Binder variants against the Macrodomain Ter protein of Yersinia pestis

How does a small protein grip a helix on which oily and charged side chains lie side by side? That is the problem at this site on the Macrodomain Ter protein from Yersinia pestis. Covering nonpolar surface is generally favorable, but taking water away from a charge is costly unless a partner replaces it. Structures and binding changes alike are computed predictions here, not laboratory measurements.

Target sequence: MKYQQLENLESGWKWAYLVKKHREGEAITRHIENSAAQDAVEQLMKLENEPVKVQEWIDAHMNVNLATRMKQTIRARRKRHFNAEHQHTRKKSIDLEFLVWQRLAVLARRRGNTLSDTVVQLIEDAERKEKYASQMSSLKQDLKDILDKEV

Starting minibinder, 86 residues: SLGQRIADALVPYEQNPPFSPLVPFASILAEQVEEAIRAAGSDPDDEDARVRRILQGGLDAMDDYEAADATPAALEVLLRRLRRLR

This is the structural model for those sequences.
């Protein structure tokens, strides 16, 4: 993930945290004066897709005690986000009988692919074959129904 | 007409992605049905007979394709049989 994309993602989490806390009735600003606090909240609501401005708002207006709680929440969410991305790229090993492995290796070499890419292609081919068999069967039945028309 | 109903039924299968074997199958079969309609002229009994013969040949070819485990080689045989239907 590029650094700029991560900063934008975390700014979105911060904005959502602040809006949620405001809706829950917590004071999200450091301003004691009600009109200044209300003005700051109204400004925040407009910043959903403005990562730089969200950070500027935090620096200028955010309740200091709440900022500590937000840091903890964002840290926990960052950890969950990276763990989910790690699971999407998990690798597993399988054991193959030697002759099966040998045939797979020959096929991969003919295709100019890794063994892993070759397995992906075989799985996708099998899935497409099953889809087309189902569609072919449906077409056959549609045609048979028309042929066997009864007035 | 029987021919028009068959042609209409094939349209959704022709609209699959180009790499689907259903596209050439449906397209060739539709061409054969339309030729049968054209060859019959204004004679609805002749049209019905020609279309039924085409469809039975197509269904037989589909059965053989499935029996051959729907391999790429079996597909080539299927498409050649469809082009030769009379």
């Amino acid at each position: 993930m590029k650094y700029q994309q991560l900063e934008n993602l975390e700014s979105g989490w911060k904005w959502a945290y602040l809006v949620k806390k405001h809706r829950e009735g917590e004071a999200i600003t450091r301003h004691i004066e009600n009109s200044a606090a209300q003005d700051a909240v109204e400004q925040l609501m407009k910043l959903e897709n403005e990562p730089v401005k969200v950070q500027e708002w935090i620096d200028a207006h955010m309740n200091v005690n709440l900022a500590t709680r937000m840091k903890q929440t964002i840290r926990a969410r960052r950890k969950r986000h990276f763990n989910a991305e790690h699971q999407h790229t998990r690798k597993k090993s399988i054991d193959l009988e030697f002759l099966v492995w040998q045939r797979l290796a020959v096929l991969a070499r003919r295709r100019g692919n890794t063994l892993s890419d070759t397995v992906v292609q075989l799985i996708e081919d099998a899935e497409r074959k099953e889809k087309y068999a189902s569609q072919m069967s449906s077409l056959k039945q549609d045609l048979k129904d028309i042929l066997d028309k009864e007035v | 007409s029987l021919g028009q109903r068959i042609a209409d039924a094939l349209v959704p299968y022709e609209q699959n992605p180009p790499f689907s074997p259903l596209v050439p199958f449906a397209s060739i079969l539709a061409e054969q049905v339309e030729e049968a309609i054209r060859a019959a002229g204004s004679d609805p009994d002749d049209e019905d007979a020609r279309v039924r013969r085409i469809l039975q040949g197509g269904l037989d070819a589909m059965d053989d394709y499935e029996a051959a485990d729907a391999t790429p080689a079996a597909l080539e045989v299927l498409l050649r049989r469809l082009r030769r239907l009379r």

Every edit is to the binder, and each variant is built from and compared with the best design so far.

1. Q: What do Tyr13Leu, Arg52Leu and Glu66Arg do to predicted affinity? A: They lower it. In the starting binder, Tyr13 hydrogen-bonds to target Leu139 and Asp142, Arg52 to the backbone of target Leu147, and Glu66 pairs with target Lys140. The variant cannot be placed reliably, but leucine side chains cannot make those bonds, and arginine may repel the lysine.

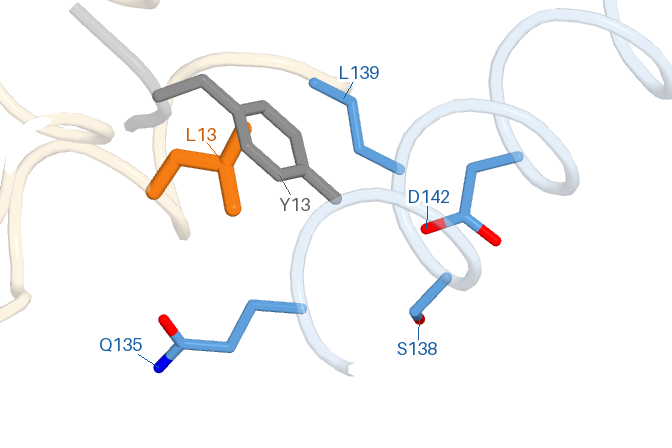
Tyr13Leu, with the old side chain gray, the new one orange, and target Gln135, Ser138, Leu139 and Asp142 blue. Each close-up shows one of several predicted models, with close polar atoms joined by dashes; the discussion ignores those that don't recur across predictions.

2. Q: Is Phe19Leu with Asp63Trp and Glu66Tyr an upgrade for binding? A: No, it is a predicted downgrade. Binder loop residue Phe19 only grazes target Tyr132, whereas Asp63 and Glu66, on helix 3, both form salt bridges with target Lys140. The new pose is uncertain, though removing both acids is a plausible cost.

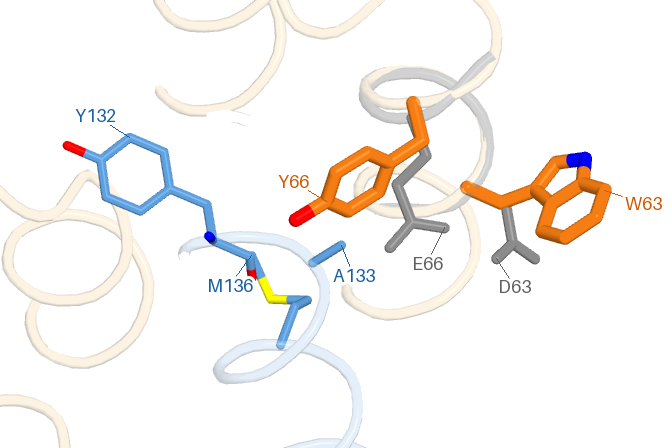
Glu66Tyr and Asp63Trp near target Tyr132, Ala133 and Met136, with the old binder overlaid on the new pose.

3. Q: Would Ala9Tyr with Ser20Ile tighten or loosen the modelled grip? A: Probably loosen it. Both original residues are small: Ala9 on helix 1 brushes target Ile146, and loop residue Ser20 rests against target Tyr132. Larger side chains may crowd these spots, but there is no dependable pose to check.

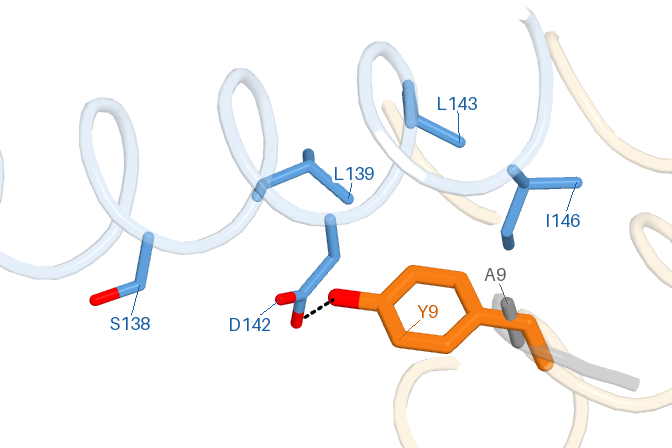
Ala9Tyr in an overlay near target Leu139, Asp142, Leu143 and Ile146.

4. Q: Would Leu55Trp hurt the binder's grip? A: Yes, it is predicted to weaken binding. Leu55, on helix 3, makes a nonpolar contact with target Leu147. Tryptophan is also hydrophobic, so its bulk or shape is the likely trouble, although its placement is unresolved.

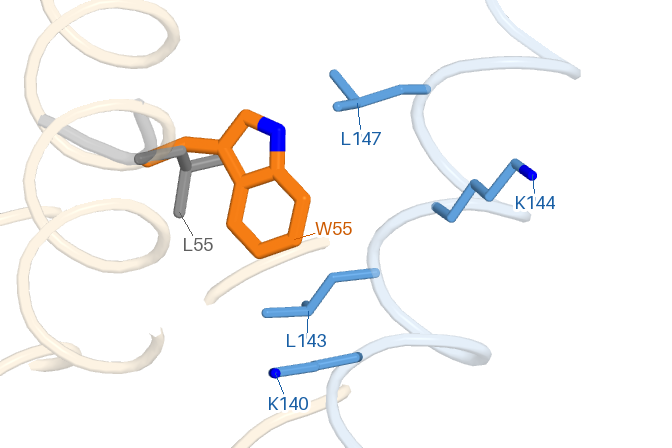
Leu55Trp in an overlay near target Lys140, Leu143, Lys144 and Leu147.

5. Q: Quick check on Asp69Gly: gain, loss or wash? A: A predicted wash. This loop aspartate has a salt bridge and a backbone hydrogen bond to target Lys129, while glycine keeps no lasting contact. The pairing seems dispensable, perhaps because water competes for both charges.

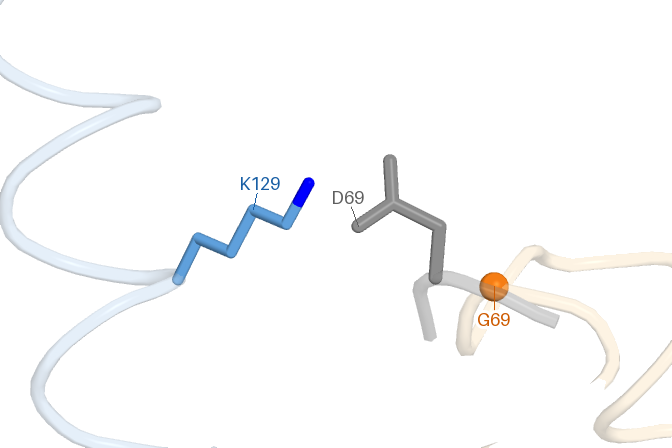
Asp69Gly beside target Lys129.

6. Q: Which better describes Ile6Met with Pro21Val and Tyr65His, a stronger binder or a weaker one? A: Neither; predicted binding is equivalent. The original residues, on helices 1, 2 and 3, touch target Leu143 and Ile146, Tyr132, and Met136, respectively. Without a trustworthy new pose, contacts cannot explain the tolerance. The start remains the best design so far.

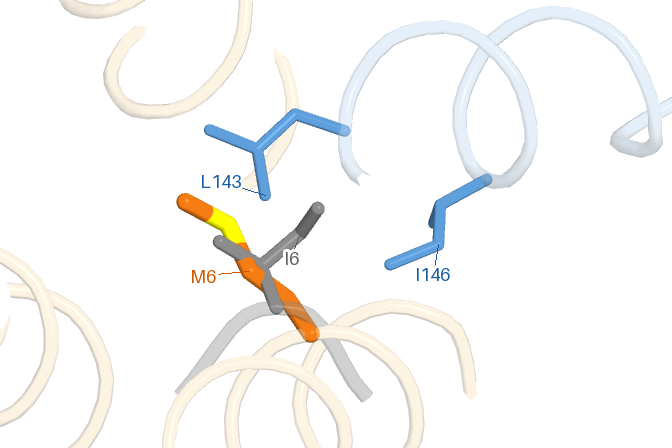
Ile6Met beside target Leu143 and Ile146.

7. Q: What does Phe19Glu do to predicted affinity? A: It raises it, and the edit is carried forward. Both side chains only skim target Tyr132, and binder Tyr13 loses its hydrogen bond to the backbone of target Leu139, so the contacts do not explain the gain. A charged group may simply suit this loop better than a largely unused aromatic ring.

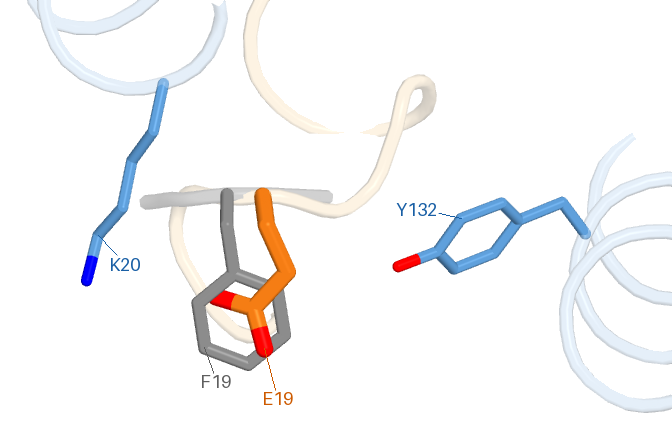
Phe19Glu in an overlay with target Lys20 and Tyr132.

8. Q: Is Arg5Asn with Asp69Glu an upgrade? A: No, it is a sideways move in predicted binding. On helix 1, Asn5 trades faint contact with target Ile146 and Val151 for a hydrogen bond to target Glu150. Binder position 69 loses its salt bridge to target Lys129. The effects may be small or may cancel, and neither edit is kept.

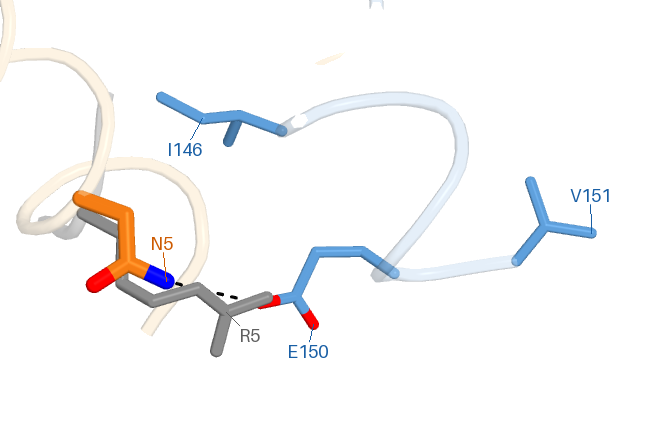
Arg5Asn near target Ile146, Glu150 and Val151.

9. Q: Would Asn16Leu, Leu22Asn and Leu55Val tighten or loosen the modelled grip? A: Tighten it, and all three are kept. Loop residue Leu16 lies against target Gln135, which the asparagine hardly reaches. On helix 2, Asn22 gives up contact with target Leu139 but still meets Gln135 and Met136, and adds hydrogen bonds to Gln135 and the Tyr132 backbone. Binder Val55 preserves packing with target Leu143 and Leu147. An amide seems well matched to the polar groups near position 22, but the credit cannot be divided.

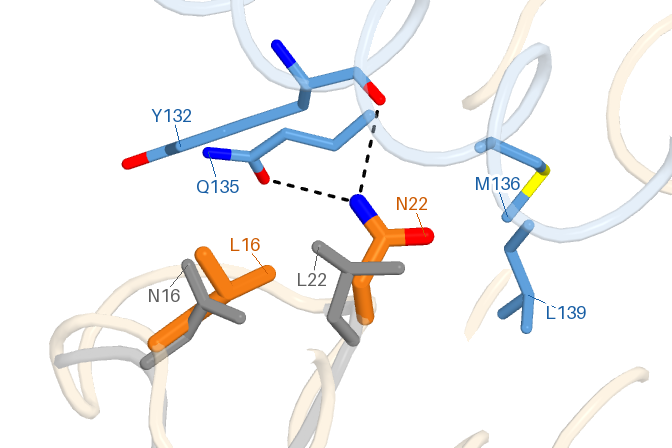
Leu22Asn and Asn16Leu with target Tyr132, Gln135, Met136 and Leu139.

10. Q: Would Phe25Ile with Asp48Arg hurt the grip? A: No, it is predicted to improve it, and both edits are carried forward. On helix 2, Phe25 presses against target Leu139, while isoleucine only brushes it and Met136. On helix 3, Asp48 has no stable partner, while arginine forms a salt bridge with target Glu150. Charge matching is a tempting explanation, but this variant isolates neither edit.

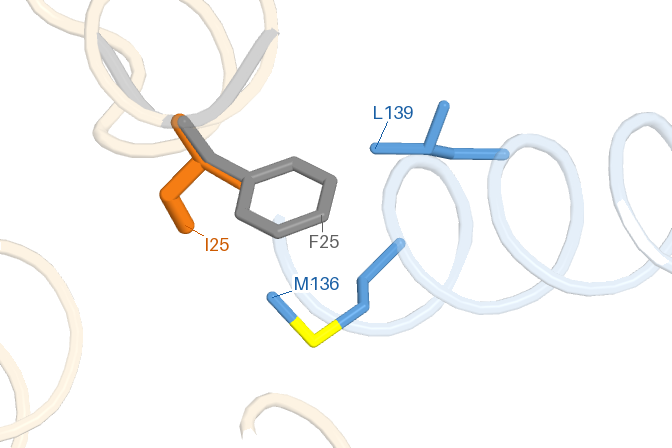
Phe25Ile beside target Met136 and Leu139.

11. Q: Leu59Trp with Asp63Trp: gain, loss or wash? A: A predicted loss. On helix 3, Trp59 still touches target Lys140 and Lys144 but lacks the leucine's contact with Leu143. Binder Trp63 leans on target Lys140 in place of a salt bridge. The large rings may fit poorly, and the lysine loses a countercharge.

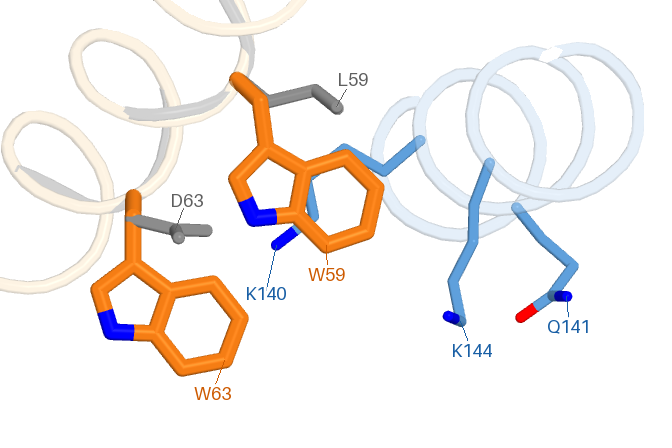
Leu59Trp and Asp63Trp in an overlay with target Lys140, Gln141 and Lys144.

12. Q: Do Tyr13Lys, Pro21Phe and Leu78Phe make a stronger binder or a weaker one? A: A far weaker one, by prediction. Tyr13, on helix 1, both packs against and hydrogen-bonds to target Ser138, Leu139 and Asp142, whereas lysine scarcely reaches Asp142. Binder Phe21 adds contact with target Arg128, and Phe78 settles against target Met136, but binder Leu16 and Ser20 let go of target Gln135. Losing the tyrosine may matter, as may displacement by the new rings.

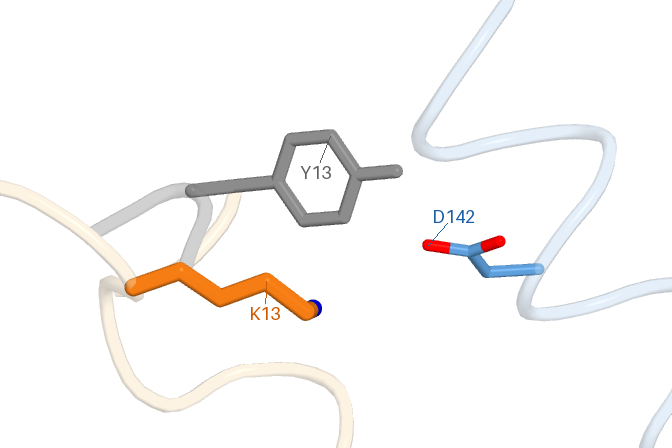
Tyr13Lys in an overlay with target Asp142.

13. Q: What do Asn22Ile, Arg48Asp and Val55Ile do to predicted affinity? A: They leave it about unchanged, and are not kept. Ile22 exchanges hydrogen bonding for purely packing contacts with target Tyr132, Gln135 and Met136. Binder Asp48 forfeits the bridge to target Glu150, and Ile55 still meets target Leu143 and Leu147. The lost polar contacts appear nonessential, though packing could be compensating.

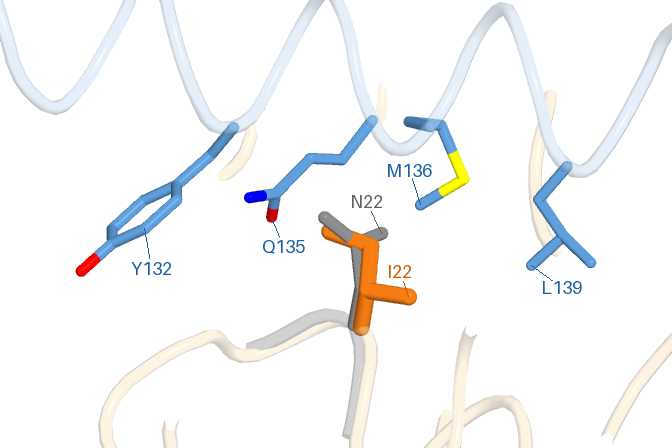
Asn22Ile with target Tyr132, Gln135, Met136 and Leu139.

14. Q: Is Glu14Met with Asn22Ile and Gln56Glu an upgrade? A: No, it is a predicted sideways move. Before and after, binder position 14 has no lasting target contact and position 56 merely grazes target Leu147. Binder Ile22 again drops the hydrogen bonds while staying against target Gln135 and Met136, suggesting that packing can suffice there.

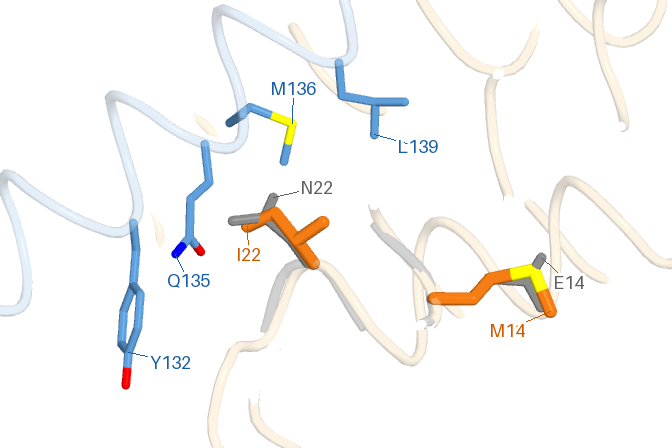
Asn22Ile and Glu14Met, shown with target Tyr132, Gln135, Met136 and Leu139.

15. Q: Would Glu19Phe, Ser20Tyr and Val55Asn tighten or loosen the modelled grip? A: Loosen it. The binder adopts a different pose, its loop leaving target Tyr132 and Gln135: Phe19 now meets target Gln5 and Arg128, and Tyr20 a patch including target Gly12 and Glu48. Polar Asn55 loses the valine's contacts with target Leu143 and Leu147. Undoing the favorable Phe19Glu, enlarging the serine and removing nonpolar packing could each contribute.

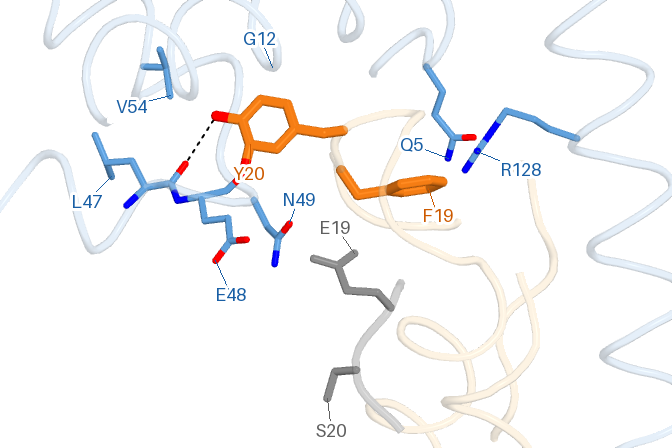
Ser20Tyr and Glu19Phe in an overlay with target Gln5, Gly12, Leu47, Glu48, Asn49 and Arg128.

16. Q: Would Tyr13Arg with Leu78Met hurt the grip? A: No, binding is expected to hold steady, and the best design so far stands. Like tyrosine, Arg13 hydrogen-bonds to target Ser138 and lies against Leu139, and it forms a salt bridge with Asp142. Binder position 78, on helix 4, stays in slight contact with target Met136. Arginine's reach and multiple hydrogen-bond donors may let it stand in for the ring.

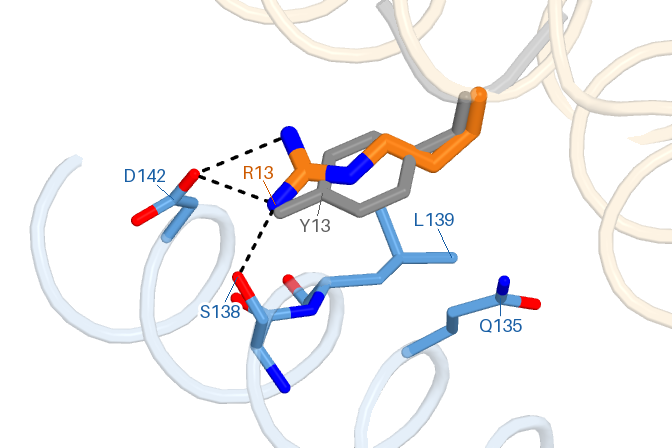
Tyr13Arg with target Gln135, Ser138, Leu139 and Asp142.

17. Q: Quick check on Leu59Glu: gain, loss or wash? A: A predicted wash, so it is not kept. Leucine contacts target Lys140, Leu143 and Lys144, while glutamate only skims Lys140. Binder Arg48 also loses its salt bridge to target Glu150. New packing of binder Leu10 against target Leu139 and Leu143 may offset these losses.

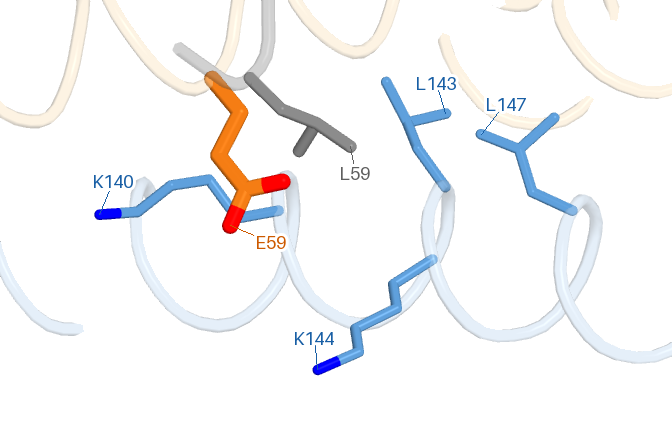
Leu59Glu with target Lys140, Leu143, Lys144 and Leu147.

The best design overall is variant 10, carrying Asn16Leu, Phe19Glu, Leu22Asn, Phe25Ile, Asp48Arg and Leu55Val. Its predicted binding is far better than that of the start, with moderate confidence in the modelled interface.

Final sequence: SLGQRIADALVPYEQLPPESPNVPIASILAEQVEEAIRAAGSDPDDERARVRRIVQGGLDAMDDYEAADATPAALEVLLRRLRRLR

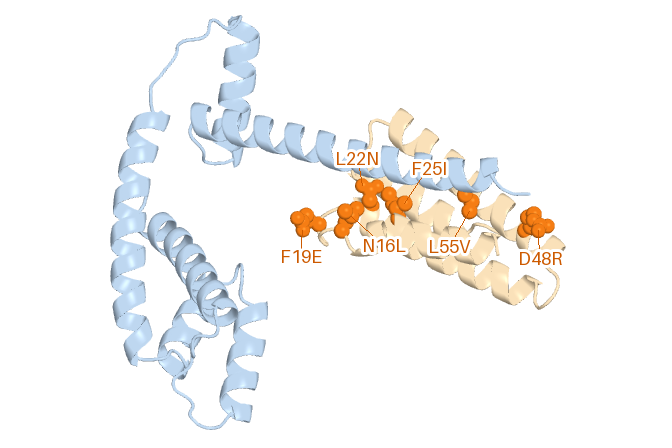
The final complex, with the target pale blue, the binder pale orange and side chains that differ from the start as orange spheres.

What does this target want? The predictions favor nonpolar cover for target Met136, Leu139, Leu143, Ile146 and Leu147, supplied by binder Leu2, Ile6, Val55, Leu59, Met62 and Tyr65. Position 55 appears to suit a modest aliphatic side chain: valine, leucine or isoleucine. Position 13 appears to suit one that both packs and hydrogen-bonds around target Ser138 to Asp142, as tyrosine and arginine do.

Binder Leu16, Ser20, Pro21 and Asn22 cover target Tyr132 and Gln135, with isoleucine also tolerated at 22. Glutamate is favored over phenylalanine at 19, the only gain traced to a single edit. Acids at binder positions 63 and 66 seem worth keeping opposite target Lys140, since every variant removing one fares worse, though always alongside other edits. The salt bridges from positions 48 and 69 look more negotiable, and position 59 accepts glutamate.

The predictions argue most directly against tryptophan at 55. With less certainty, because the edits come in groups, they also disfavor asparagine at 55, leucine or lysine at 13, bulky residues at 20, and large rings at 59, 63 and 66.